# Mutating an antibody Fv against a HIT family protein

The target is a HIT family protein from Hyphomicrobiales.

Target sequence: MQLTDAYDPQNIFARILRDEMPSIRVYEDEMTLAFMDIMPQTPGHVLVIPRAASTNFLTISPEDAAAVMSTAHKLAPAVQHAMQAPGFMVAQLNGSAAGQTVPHYHMHIIPRHEGLEMLGHGTQMADMDELAEIAKRIRAALT

Starting Fv, each chain numbered sequentially: VH: EVQLVESGGGLVQPGGSLRLSCAASGFNVKYDLIHWVRQAPGKGLEWVGLILPALGLTIYDPKFQDRATISADNSKNTAYLQMNSLRAEDTAVYYCAREYKGNMDYWGQGTLVTVSS VL: DIQMTQSPSSLSASVGDRVTITCRASRDIEKYLNWYQQKPGKAPKVLIYYTNKLAEGVPSRFSGSGSGTDYTLTISSLQPEDFATYYCLQNYLFKFTFGQGTKVEIK

Predicted complex (target, then binder):
Amino acid sequence: MQLTDAYDPQNIFARILRDEMPSIRVYEDEMTLAFMDIMPQTPGHVLVIPRAASTNFLTISPEDAAAVMSTAHKLAPAVQHAMQAPGFMVAQLNGSAAGQTVPHYHMHIIPRHEGLEMLGHGTQMADMDELAEIAKRIRAALT
Amino acid sequence: EVQLVESGGGLVQPGGSLRLSCAASGFNVKYDLIHWVRQAPGKGLEWVGLILPALGLTIYDPKFQDRATISADNSKNTAYLQMNSLRAEDTAVYYCAREYKGNMDYWGQGTLVTVSS
Amino acid sequence: DIQMTQSPSSLSASVGDRVTITCRASRDIEKYLNWYQQKPGKAPKVLIYYTNKLAEGVPSRFSGSGSGTDYTLTISSLQPEDFATYYCLQNYLFKFTFGQGTKVEIK
Repeated sequence: MQLTDAYDPQNIFARILRDEMPSIRVYEDEMTLAFMDIMPQTPGHVLVIPRAASTNFLTISPEDAAAVMSTAHKLAPAVQHAMQAPGFMVAQLNGSAAGQTVPHYHMHIIPRHEGLEMLGHGTQMADMDELAEIAKRIRAALT
Repeated sequence: EVQLVESGGGLVQPGGSLRLSCAASGFNVKYDLIHWVRQAPGKGLEWVGLILPALGLTIYDPKFQDRATISADNSKNTAYLQMNSLRAEDTAVYYCAREYKGNMDYWGQGTLVTVSS
Repeated sequence: DIQMTQSPSSLSASVGDRVTITCRASRDIEKYLNWYQQKPGKAPKVLIYYTNKLAEGVPSRFSGSGSGTDYTLTISSLQPEDFATYYCLQNYLFKFTFGQGTKVEIK
């Protein structure tokens, strides 16, 4: 995918927003949705997306980008606590040259433990019962 | 028009393999959940597995985990089911189906695989 | 894994009868339960998804209800074209299990 590509409304995140695909949600508001990555790079990997149709950082409005960052800022302590992680990444990838695989703007929250390597994108499906339990812990930490 | 067409069925020997195709039109296989479901003669529906090609996601019923492989070729808009070590109880009509909004809304016509010595 | 127990296995009914088919899950499936109809020699057709949502083009005599582990398909007034086998499918957490089916025969 190229940075100048038109928004493709058939992408998986657009379908999740329309309830056309299942997701394990941890937070949502009028502007954003956050859910568990089912093929996580590390346990507790969360994705934060705008509800607005935006392909990458070049096309997202400043207002929607700020909303995504605000949601990520709210979620990061909850993810850190749920995973007892000594660190975490907050990252975004723009264009396939940078590793973007879904053409809907998204921000990653990836828990990190020293000595633990991250899995590559799409390499291994999570245990779904474990993922649901992690999601419960994240939701509980938000309240 | 959404359409799914299975092919590759036929007679197979016990211990052999099958490789079925699910050719899709009217939507992109890359962005949809494509299921494989089978039905033995006179029996009920049995879920085999699914693929979501855009994520590289495959999920199998544990019964088939060790001998089934689901794949896709996005350039041909086609999904595949390979099963090895076939037995008589694998005789069935094999369907592919698209999942949309949480349900399997379009199904192919099915392809019959007969495992017989 | 999630097991589905569907009952009855078969039933006979007259045109105009109210028909009820049940599915029980081995754990709470949070309303992720669909119903399919299959006529002999044909692929299945979705009737109901997410417990009680009618699929496009499905007659209103079909309805679904339930929660937790117990789910029901109801046909309020059986028609001749409703002679078929009915299956539930749970799809909770990317796990997929069909019930064993209920054959509905018209007397």

All structures and binding effects here are computed predictions, not experimental measurements.

## VH K101R

The predicted binding verdict on VH K101R is unfavorable. In the baseline, initially the starting design, CDR-H3 Lys101 lies against target Glu20, their backbones hydrogen-bonded. Arginine keeps the charge, yet the mutant has no reliable pose, perhaps because the broader guanidinium group fits poorly.

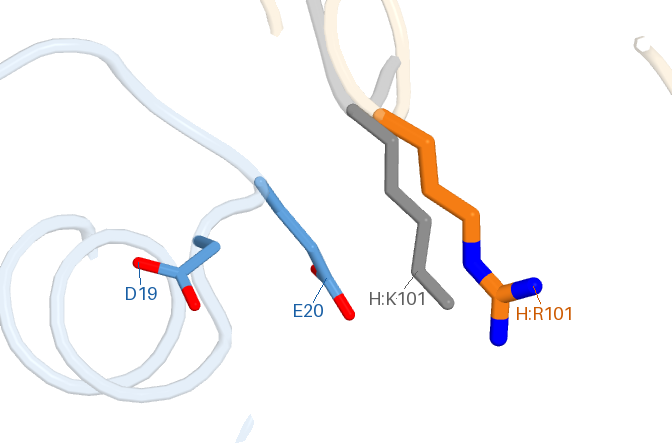
VH K101R overlaid on the baseline pose near target Asp19 and Glu20, with the old side chain gray, the new orange and target residues blue. Each close-up shows one of several predicted models, with close polar atoms joined by dashes; the description keeps to bonds found in a majority of the models.

## VH Y31L, VH E99Q and VL L93V

Predicted affinity after these mutations stands below the baseline's. VH Tyr31 and Glu99 only graze the target, while VL Leu93 meets target Ile24 and Ala132. The shorter valine may fall short of that nonpolar patch, but the mutant's placement is uncertain and no mutation is isolated.

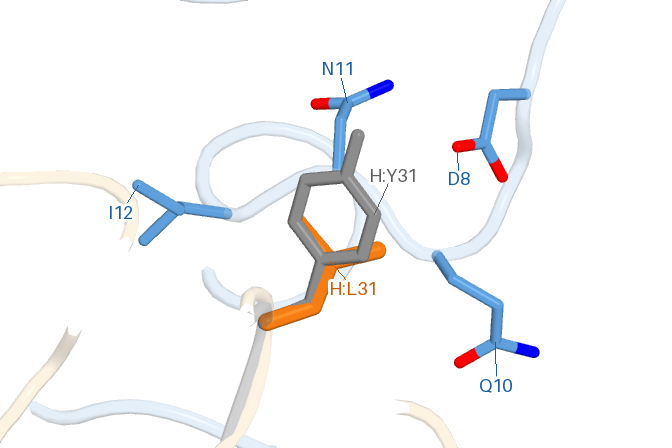
VH Y31L overlaid on the baseline pose near target Asp8, Gln10, Asn11 and Ile12.

## VL F94I

With VL F94I, the target is predicted to be engaged less well. CDR-L3 Phe94 nestles among target Pro22, Ile38, Met125 and Met128. Isoleucine is also hydrophobic but gives no dependable pose; its short, β-branched shape may not span this pocket.

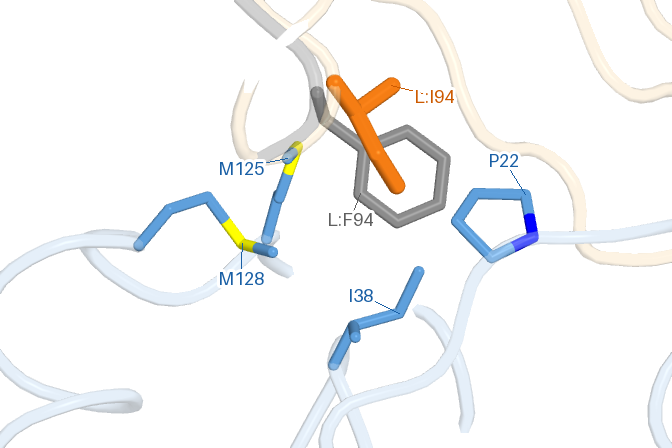
VL F94I with target Pro22, Ile38, Met125 and Met128.

## VH G102H

VH G102H is predicted to enhance affinity and becomes the baseline. CDR-H3 Gly102 merely brushes target Glu20. Histidine hydrogen-bonds to the side chain and backbone of target Asp19 and rests against Met21 and Pro22. VH Leu33 also gains contact with target Pro22, and VH Leu52 with target Met21. The imidazole apparently fills unused space while satisfying an acidic loop.

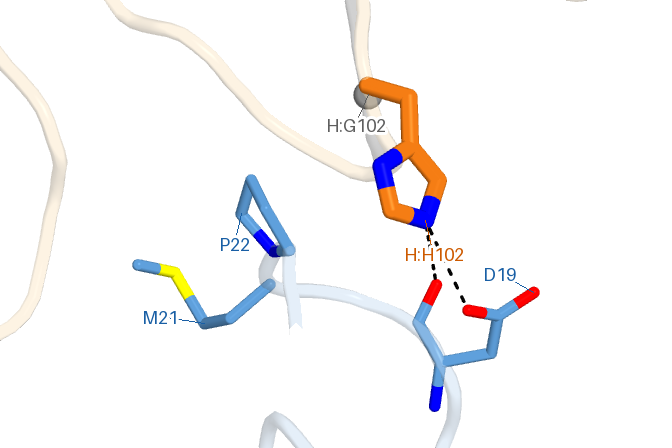
VH G102H with target Asp19, Met21 and Pro22.

## VH Y31L

For VH Y31L alone, the computed verdict is strongly unfavorable. In the current baseline, CDR-H1 Tyr31 hydrogen-bonds to target Asp8, contacts Gln10 and Asn11, and bonds through its backbone to Arg15. The mutant cannot be placed reliably. Leucine lacks both ring and polar group, which probably suits this polar patch badly.

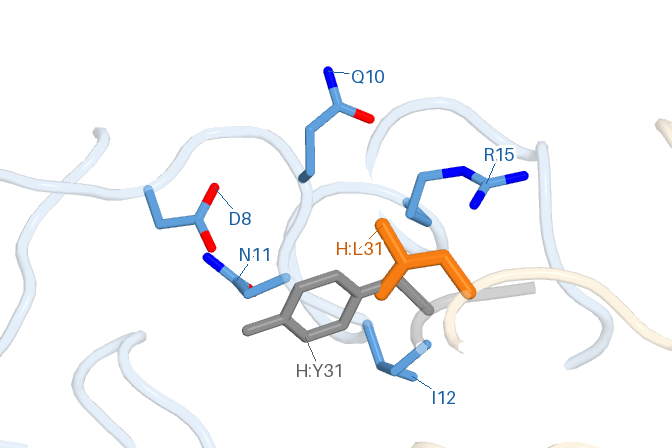
VH Y31L with target Asp8, Gln10, Asn11, Ile12 and Arg15.

## VH L52A, VH K101M and VL K95G

Modelled affinity after these mutations falls far below the baseline's, and no clear pose emerges. Alanine truncates VH Leu52, which covers target Ile12 and Met21. Methionine removes the charge of VH Lys101 beside target Glu20, and glycine eliminates the salt bridge from VL Lys95 to target Asp129. Any of these losses could contribute.

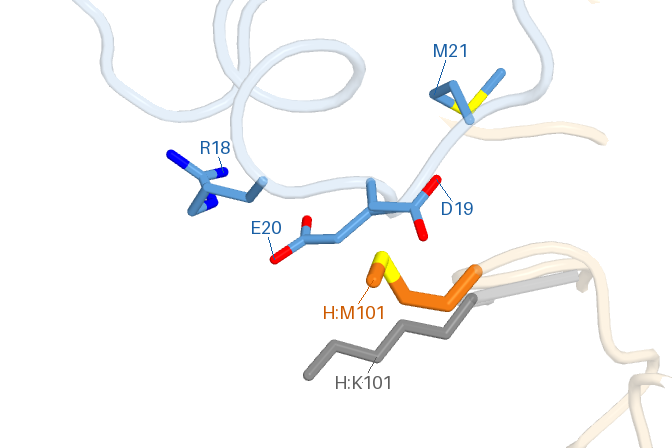
VH K101M overlaid on the baseline pose near target Arg18, Asp19, Glu20 and Met21.

## VH L57I

With VH L57I, the target is predicted to be bound less well. CDR-H2 Leu57 touches target Met39 and Met125. Isoleucine keeps these and adds Ile38, but VL Phe94 loses target Met125. The shifted branch may disturb packing shared by both chains, so an added contact need not help.

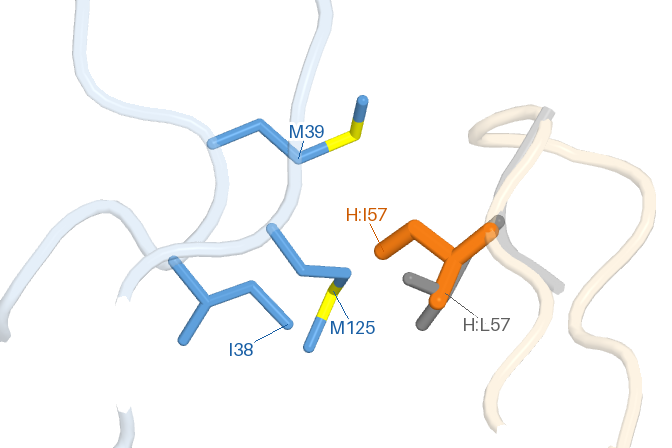
VH L57I with target Ile38, Met39 and Met125.

## VH G56S and VL L93G

This pair is predicted to lower affinity sharply and leaves the pose unresolved. VH Gly56 skims target Met39, while VL Leu93 now leans on target Met128 and Ala132. Serine could strain CDR-H2, and glycine removes nonpolar bulk from CDR-L3; their effects cannot be separated.

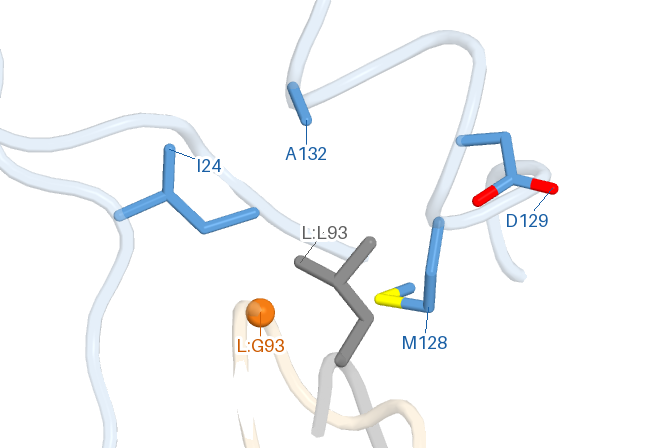
VL L93G with target Ile24, Met128, Asp129 and Ala132.

## VH Y100F, VH N103H and VL F96Y

The predicted verdict on these mutations is favorable, and all join the baseline. VH Tyr100 contacts target Arg15 and Glu20, hydrogen-bonding to the latter; phenylalanine retains only the packing against Glu20. Neither VH 103 nor VL 96 touches the target consistently, before or after. The contacts do not explain the gain, and no single mutation can claim it.

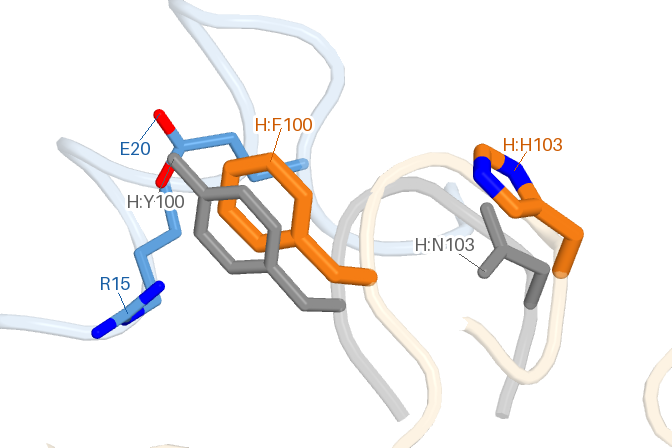
VH Y100F and N103H with target Arg15 and Glu20.

## VH A54L

Expected affinity after VH A54L stands far below the baseline's. CDR-H2 Ala54 sits against Ile12 in a target helix. Leucine yields no trustworthy pose, suggesting room for a methyl group but little more.

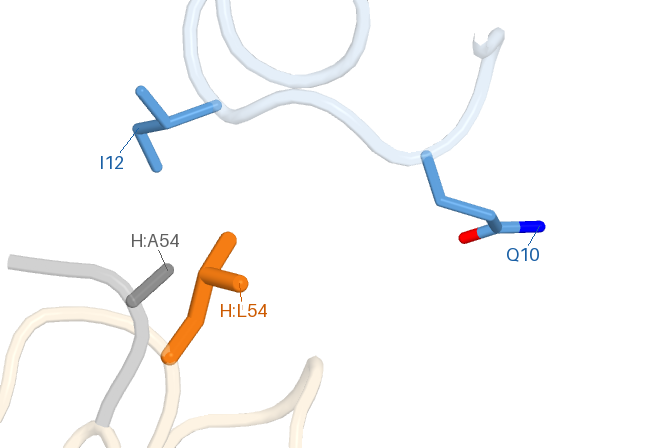
VH A54L with target Gln10 and Ile12.

## VL L93W

With VL L93W, predicted engagement is much worse. VL Leu93 contacts target Ile24 and Ala132. Tryptophan keeps Ile24 and reaches Pro22, Ser23 and Met128, but leaves Ala132. The large indole seems to settle away from the spot leucine fills.

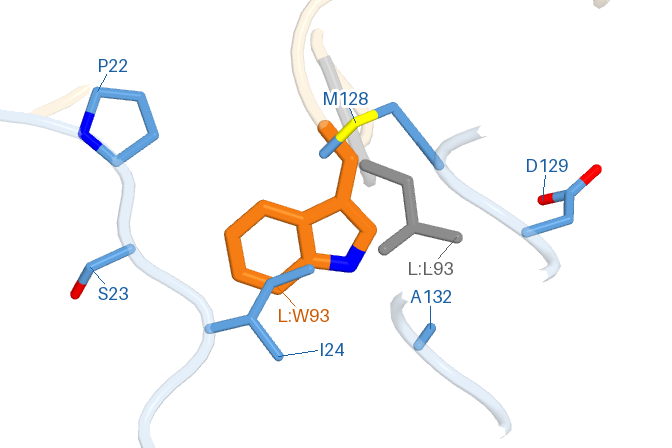
VL L93W with target Pro22, Ser23, Ile24, Met128, Asp129 and Ala132.

## VH Y31W and VH L52K

This mutant is predicted to weaken binding greatly, and its position on the target is uncertain. Tryptophan replaces the VH Tyr31 hydroxyl, hydrogen-bonded to target Asp8, with a bulkier ring system. Lysine brings charge where VH Leu52 meets the nonpolar target Ile12 and Met21. Either could be responsible.

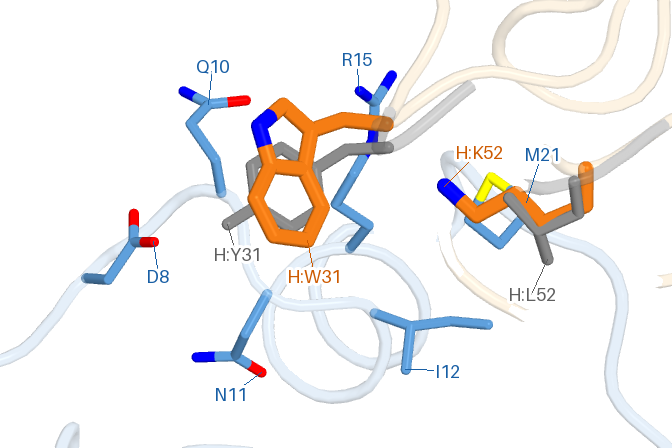
VH Y31W and L52K with target Asp8, Gln10, Asn11, Ile12, Arg15 and Met21.

## VH E99I and VH F100Y

The computed verdict on this pair is strongly unfavorable, with no credible pose. VH Glu99 only grazes target Pro22, and VH Phe100 lies against target Glu20. Earlier baselines accommodate tyrosine at VH 100, so suspicion falls on losing Glu99, which may support CDR-H3, though this is not tested alone.

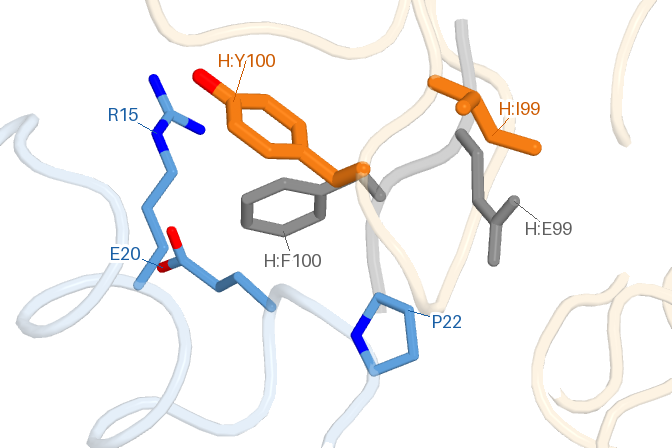
VH F100Y and E99I with target Arg15, Glu20 and Pro22.

## VH Y31H and VL F94M

Predicted affinity after these mutations stands above the baseline's, and both are kept. VH His31 gives up tyrosine's contacts with target Asp8 and Asn11, but hydrogen-bonds to the Gln10 backbone and keeps its own backbone bond to Arg15. VL Met94 retains target Pro22 and Met128 while losing Ile38 and Met125, and VH Leu52 loses target Ile12. Histidine remains a polar ring, and flexible methionine may fit where isoleucine does not, but neither earns the credit alone.

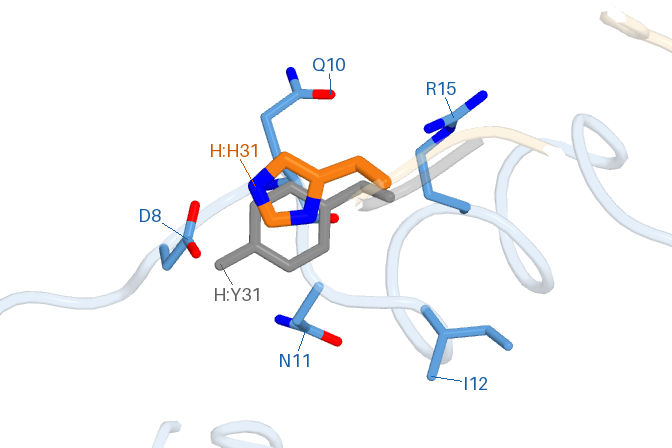
VH Y31H with target Asp8, Gln10, Asn11, Ile12 and Arg15.

## The final design

The last mutant is the best overall, carrying VH Y31H, Y100F, G102H and N103H with VL F94M and F96Y. It has a confidently modelled interface and is predicted to bind far better than the starting design.

Final sequences: VH: EVQLVESGGGLVQPGGSLRLSCAASGFNVKHDLIHWVRQAPGKGLEWVGLILPALGLTIYDPKFQDRATISADNSKNTAYLQMNSLRAEDTAVYYCAREFKHHMDYWGQGTLVTVSS VL: DIQMTQSPSSLSASVGDRVTITCRASRDIEKYLNWYQQKPGKAPKVLIYYTNKLAEGVPSRFSGSGSGTDYTLTISSLQPEDFATYYCLQNYLMKYTFGQGTKVEIK

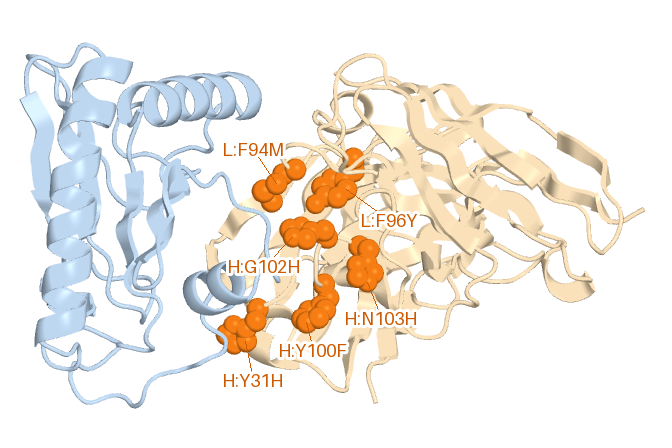
The final complex, with target pale blue, binder pale orange and side chains that differ from the start as orange spheres.

## What the predictions favor

Along the target's polar stretch, the predictions favor a modest hydrogen-bonding ring at VH 31 near Gln10, and VH Asp32 paired with Arg15. CDR-H3 meets target Asp19 and Glu20 with an aromatic residue at VH 100, lysine at 101 and histidine at 102, the only gain traced to a single mutation. VL Arg27 and Lys95 supply positive charge for target Asp129.

The nonpolar surface favors closely sized side chains. VH leucines 33, 52, 55 and 57 and Ile59 together cover target Ile12, Met21, Pro22, Met39 and Met125. VL Leu93 suits target Ile24 and Ala132, while methionine or phenylalanine at VL 94 suits target Pro22 and Met128.

The predictions discourage extra bulk at VH 54 and VL 93, isoleucine at VH 57 and VL 94, leucine at VH 31 and arginine at VH 101. Shrinking VL Leu93 or replacing VH Leu52, VH Glu99 or VL Lys95 also looks risky, though that evidence comes only from combined mutations.